Biochemist: The target is a thioredoxin-like fold domain-containing protein from Ignavibacteria: MNIILLITNHCNACARAREQLKDIQSNNPEINADIRHINSFEDKRIFITPAWIVNGELFAYGDIDRDKLISKTKLRKNAVH

The starting nanobody, numbered sequentially, is: QVQLVESGGGLVQAGGSLKVSCAASGRISSSIIMAWFRQAPGKEREFVSGISWDGITVYADSVKGRFTISRDNTKNTVSLQMDSLKPEDTAVYYCAANNRPYASYDELRNADYWGQGTQVTVSS

A model of the two together, with the target as the first chain:
Amino acid sequence: MNIILLITNHCNACARAREQLKDIQSNNPEINADIRHINSFEDKRIFITPAWIVNGELFAYGDIDRDKLISKTKLRKNAVH
Amino acid sequence: QVQLVESGGGLVQAGGSLKVSCAASGRISSSIIMAWFRQAPGKEREFVSGISWDGITVYADSVKGRFTISRDNTKNTVSLQMDSLKPEDTAVYYCAANNRPYASYDELRNADYWGQGTQVTVSS
Repeated sequence: MNIILLITNHCNACARAREQLKDIQSNNPEINADIRHINSFEDKRIFITPAWIVNGELFAYGDIDRDKLISKTKLRKNAVH
Repeated sequence: QVQLVESGGGLVQAGGSLKVSCAASGRISSSIIMAWFRQAPGKEREFVSGISWDGITVYADSVKGRFTISRDNTKNTVSLQMDSLKPEDTAVYYCAANNRPYASYDELRNADYWGQGTQVTVSS
């Protein structure tokens, strides 16, 4: 699974999203994650931050819904092993 | 400066449709992002839909598939077509604008320009 988190500077919602990503990765260390500024992202259809790109597709804006993410991606719950 | 004026609100029965519009005037950037927010009594103002300067749209999950945002850059208007209305859609609908090609949710919630709002009431 690949997650790209798009952010802007001076963004409180982006700071929360970074913490949410850190928590997700701690429970699922196989996840590849990349945090990018939205200006560097090629798909200009995405214009709101934070934006969660999961496996190349826009999944959500704002705070991540972990139950929705798990149900759509069959992500492991609570355990690395 | 940018001035925003909403219109088209009203009373409609559940399952019905209504269109609200927002006219923008003043110094409008070609990079302007426009959005709709709504606020029901006793609740925080919530994001409904947004549209970029080149017409790319985004919707809150609660309205996706029922609401359609559009813009007419020649008239500097943004419209929100609301179909399959529910009593839970009852709120004051606000037009908001930022003169930038992108925004954080924080920036959208605290947009540079706001209209006065238009009341939408959906009866059961």

Structural biologist: All structures and binding changes here are computed predictions, not measurements.

Biochemist: Tell me what V58M in the nanobody does to affinity.

Structural biologist: It's predicted to lower it. V58, in CDR2, rests against the target's F47 and Y61. With methionine there is no reliable pose, so the longer side chain may fit poorly between those rings.

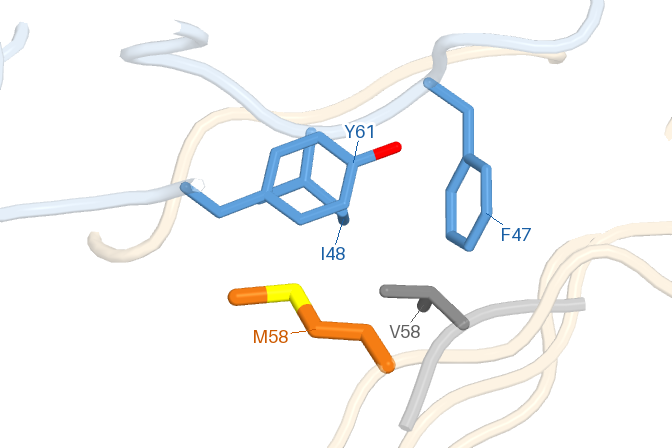
V58M near F47, I48 and Y61, with the old side chain gray, the new orange and target residues blue. Throughout, dashed lines are the polar contacts of just the one model drawn; the text counts only contacts that most of the models share.

Biochemist: Would I51N hurt how it sticks?

Structural biologist: Yes, it's predicted to hurt. I51, in CDR2, only grazes the target's F47, yet the variant's placement becomes uncertain. Contacts explain little here; perhaps the hydrophobic side chain supports the nanobody's own fold.

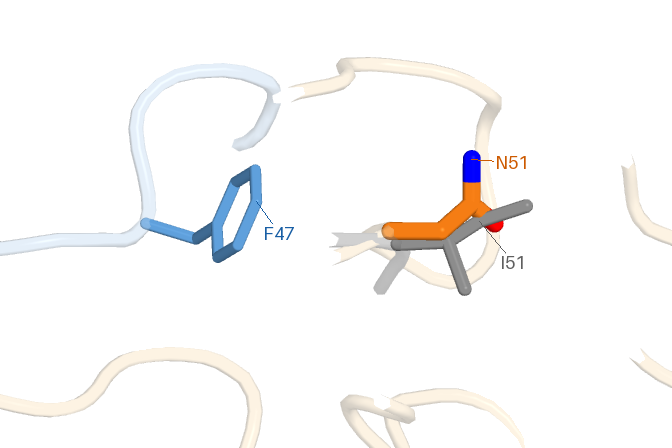
I51N beside the target's F47.

Biochemist: How's binding affected by V58M with S104Q?

Structural biologist: Negatively, in the model. S104, in CDR3, lies against the target's C11, but the variant has no dependable pose. V58M does that alone, so we can't judge the glutamine from this.

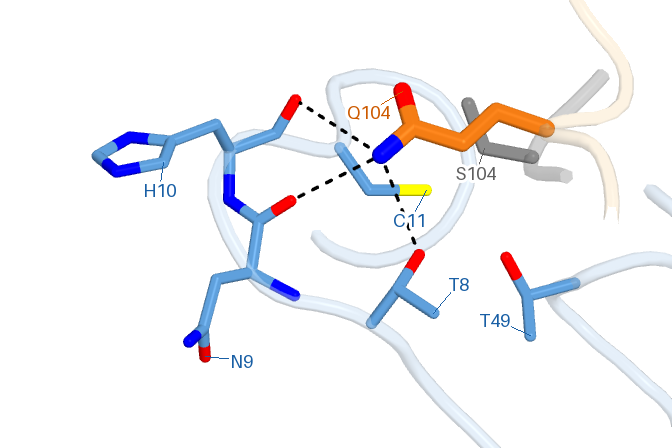
S104Q with target residues T8, N9, H10, C11 and T49.

Biochemist: What does Y102G do to affinity?

Structural biologist: It lowers the predicted affinity. This CDR3 tyrosine packs against the target's T8, H37, I38, N39 and F47, and hydrogen-bonds to N39. Glycine has no side chain to cover that surface, which probably explains why no convincing complex emerges.

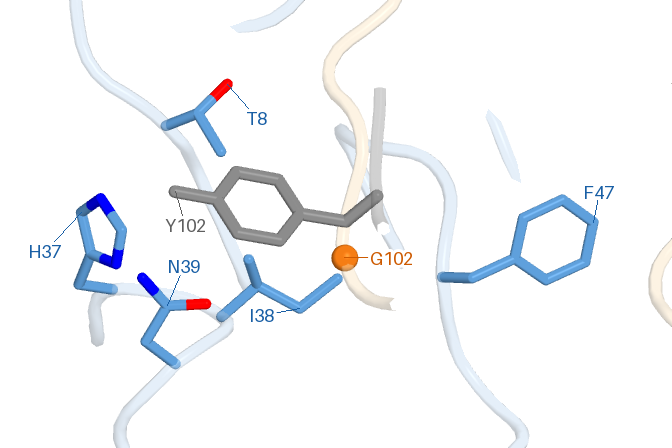
Y102G with target residues T8, H37, I38, N39 and F47.

Biochemist: Would S52N, I56G and N110D together hurt?

Structural biologist: No, they should help greatly, and this becomes the running best. In CDR2, N52 keeps serine's packing on the target's F47 and adds a hydrogen bond to the K44 backbone. I56 leaned on the target's R45, while G56 just brushes R45 and F47. Position 110, in CDR3, has no lasting contact either way.

Elsewhere, the nanobody's D54 gains packing on K44, V58 leaves F47, and D106 loses a hydrogen bond to the target's A13 backbone. No single change can take the credit.

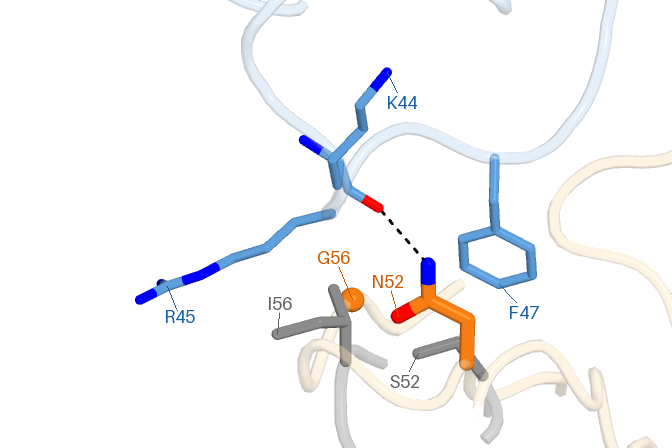
S52N and I56G with the target's K44, R45 and F47.

Biochemist: How's binding affected by adding S104Q to that?

Structural biologist: Positively, by prediction, so we carry it forward. Glutamine keeps the contact with the target's C11 and hydrogen-bonds to T8 and the backbone of N9 and H10. Its longer reach and amide tip seem to suit that loop. The nanobody's D54 also picks up the target's R45, and D106 forms a salt bridge with R16.

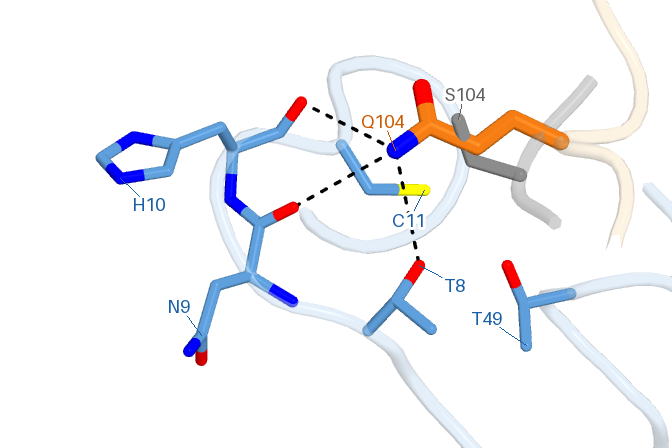
S104Q with target residues T8, N9, H10, C11 and T49.

Biochemist: Tell me what I33Q with Y105F does to affinity.

Structural biologist: It's predicted to lower it sharply, leaving no trustworthy pose. I33, in CDR1, sits on the target's F47. Y105, in CDR3, lies against I48, Y61 and G62, and pairs backbones with T49. Either a polar amide against F47 or the missing tyrosine hydroxyl could be responsible.

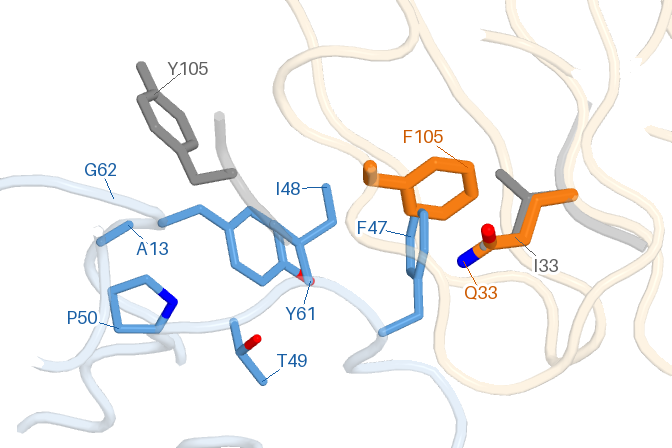
I33Q and Y105F laid onto the earlier design's pose, near the target's F47, I48, T49 and Y61.

Biochemist: Would L108P hurt?

Structural biologist: Yes, it's expected to hurt badly. L108, in CDR3, makes a hydrophobic contact with the target's I48, and the proline variant can't be placed confidently. Proline has less reach and constrains the backbone, so it may both lose that contact and distort the loop.

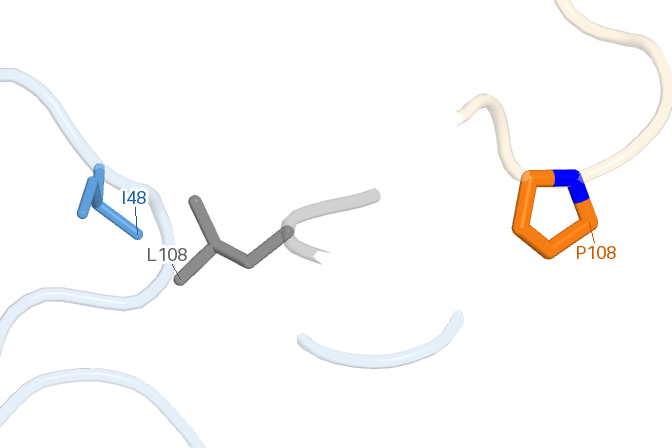
L108P laid onto the earlier design's pose, beside the target's I48.

Biochemist: How's binding affected by D54Y with T57Y?

Structural biologist: Positively, in the model, giving a new running best. Both are in CDR2. Y54 packs on the target's K44 and R45, as aspartate did, and position 57 still only skims F47 and Y61. An aromatic ring may cover those long basic side chains better, but unchanged partners don't reveal which change helps.

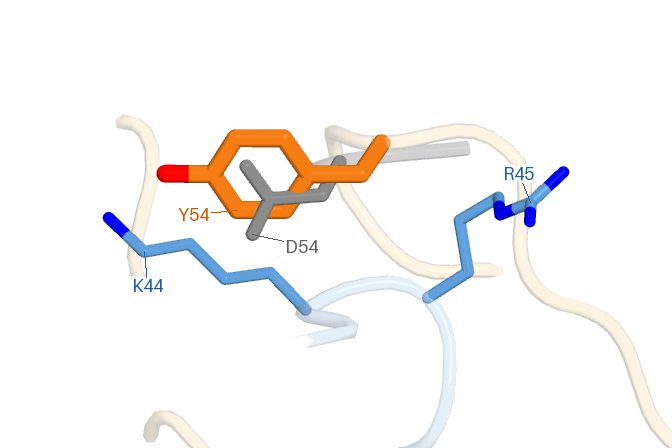
D54Y with the target's K44 and R45.

Biochemist: What does D106E do to affinity?

Structural biologist: It lowers the computed affinity. Both acids at this CDR3 position touch the target's A13 and form a salt bridge with R16, so the contacts don't explain it. Glutamate's extra flexibility may make the same pairing costlier.

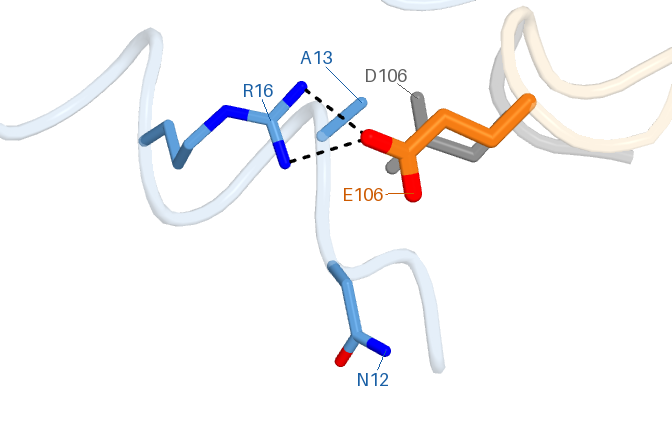
D106E with the target's N12, A13 and R16.

Biochemist: Would G56I hurt?

Structural biologist: Yes, severely, according to the prediction. Glycine's light touch on the target's R45 and F47 gives way to an unresolved pose. The starting design accommodated isoleucine here, so I suspect the altered CDR2 now needs glycine's small size or backbone freedom.

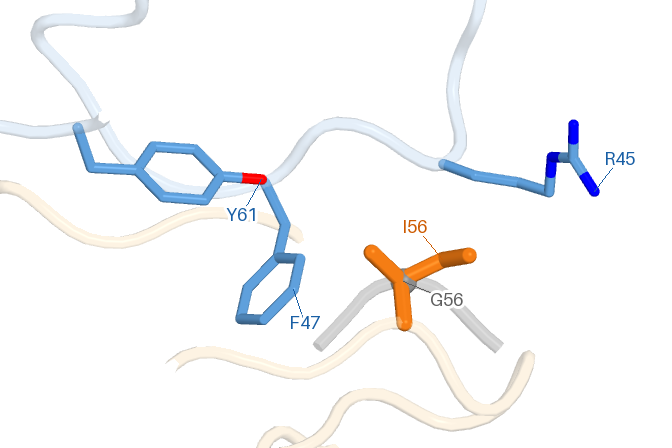
G56I with the target's R45, F47 and Y61.

Biochemist: How's binding affected by Y54Q, A103Y and D106Q together?

Structural biologist: Very negatively in the prediction, with no credible pose. Y54Q removes the ring against the target's K44 and R45, and D106Q removes the charge that pairs with R16. A103, in CDR3, hydrogen-bonds backbone to backbone with F47 and T49, a close approach that tyrosine might obstruct. We can't separate these effects.

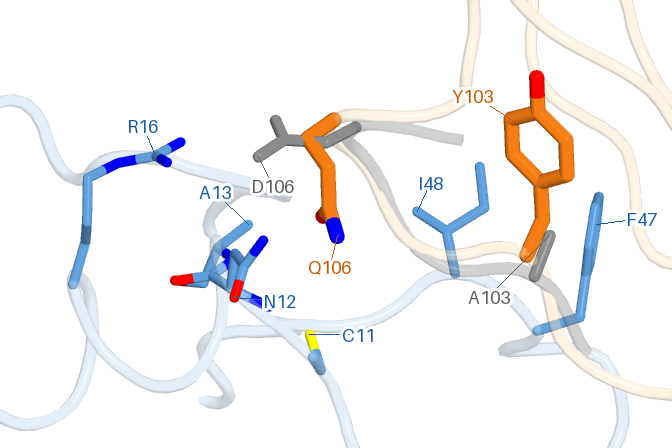
A103Y and D106Q near the target's C11, A13, R16, F47 and I48.

Biochemist: Tell me what N52L does to affinity.

Structural biologist: It's predicted to lower it greatly, and the pose becomes unreliable. Leucine is about asparagine's size but can't make its hydrogen bond to the target's K44 backbone. It may leave that polar group covered and without a partner.

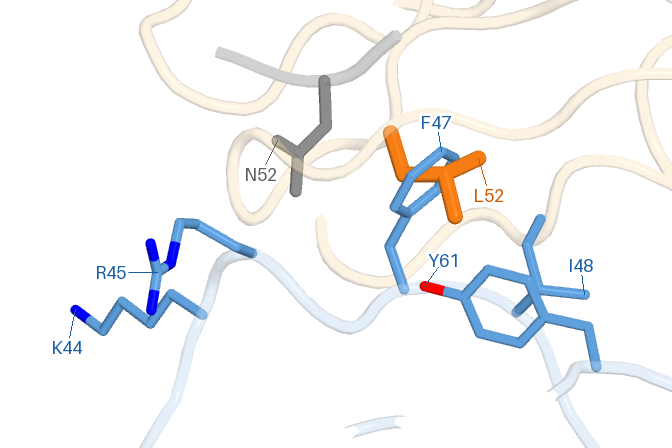
N52L laid onto the earlier design's pose, near the target's K44, R45 and F47.

Biochemist: Would G56V hurt?

Structural biologist: Yes, it should hurt a lot. As with isoleucine, there's no dependable placement beside the target's R45 and F47. Valine is smaller but also branches near the backbone, which this version of CDR2 apparently tolerates poorly.

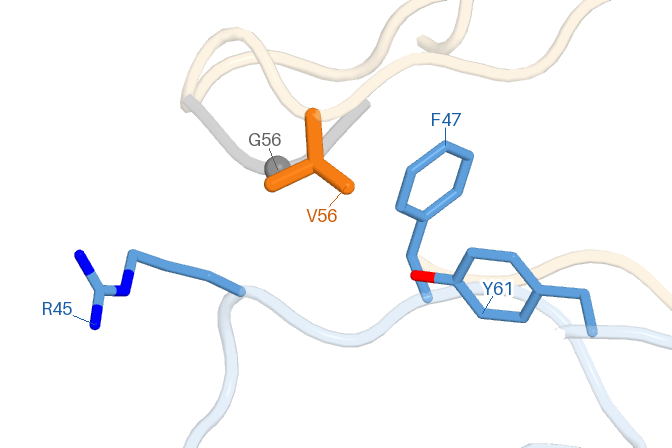
G56V with the target's R45, F47 and Y61.

Biochemist: How's binding affected by N52G?

Structural biologist: Negatively, in the model, though less than with leucine. A pose survives, but the hydrogen bond to the target's K44 is gone and F47 is scarcely touched. That suggests asparagine contributes, and that a gap costs less than a mismatched hydrophobic side chain.

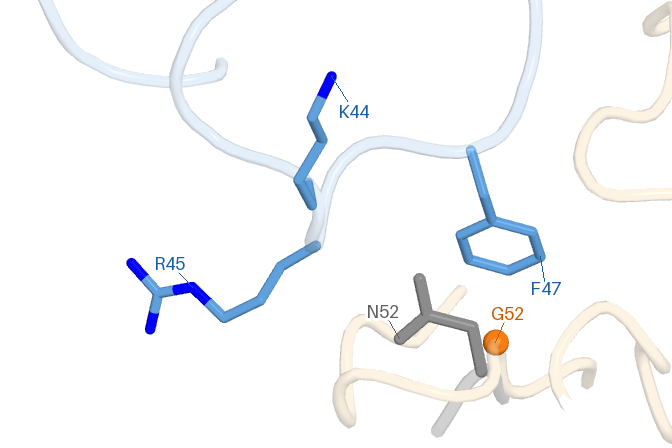
N52G with the target's K44, R45 and F47.

Biochemist: What do Y57V, P101L and D106E together do to affinity?

Structural biologist: They lower the predicted affinity. V57 loses tyrosine's faint contact with the target's Y61 but still grazes F47, as does either residue at 101 in CDR3. E106 retains A13 and the R16 salt bridge. D106E is unfavorable alone, so the other changes' effects remain unclear.

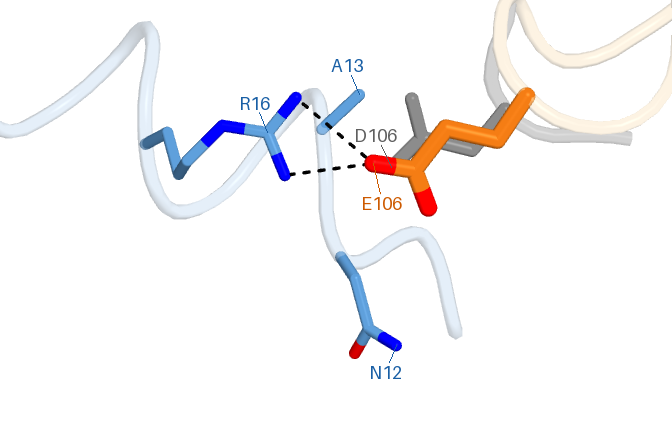
D106E with the target's N12, A13 and R16.

Biochemist: Would G50K, V58I and Q104R together hurt?

Structural biologist: Yes, they're predicted to hurt badly, with no reliable pose. G50, in CDR2, lies at the edge of the target's F47, where lysine adds bulk and charge. V58 now rests on I48 and Y61, which isoleucine might crowd. Arginine may not reproduce Q104's hydrogen bonds to T8, N9 and H10. Any of these could contribute.

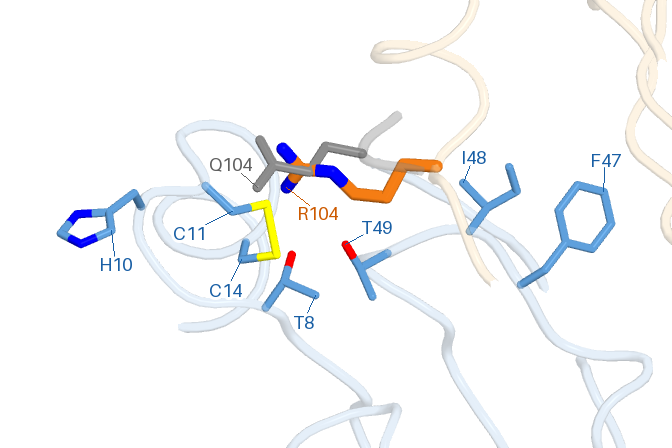
Q104R near the target's T8, H10, C11 and T49.

Biochemist: Which design comes out best overall?

Structural biologist: The one carrying S52N, D54Y, I56G, T57Y, S104Q and N110D. Its modelled interface is confident, and it's predicted to bind far better than the start: QVQLVESGGGLVQAGGSLKVSCAASGRISSSIIMAWFRQAPGKEREFVSGINWYGGYVYADSVKGRFTISRDNTKNTVSLQMDSLKPEDTAVYYCAANNRPYAQYDELRDADYWGQGTQVTVSS

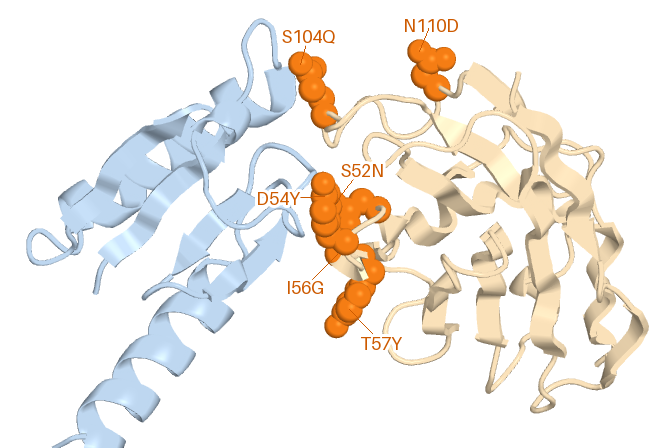
The final complex, with the target pale blue, the nanobody pale orange and side chains differing from the start as orange spheres.

Biochemist: So what does this target want from a binder?

Structural biologist: The predictions favor hydrophobic cover around the target's F47, I48 and Y61, supplied by the nanobody's I33, V58, Y102, Y105 and L108. Y102 also spans T8, I38 and N39, while A103 and Y105 hold the target's loop through backbone hydrogen bonds.

Around that core, they favor polar side chains of the right reach: asparagine at 52 for the target's K44 backbone, glutamine at 104 for T8 through H10, and aspartate at 106 for R16. Tyrosines at 54 and 57 are favored as a pair, with Y54 against K44 and R45.

They disfavor branched residues at 56 in this CDR2, leucine or glycine at 52, methionine at 58, glycine at 102, glutamate at 106 and proline at 108. Even I51, with hardly any target contact, seems best left as it is.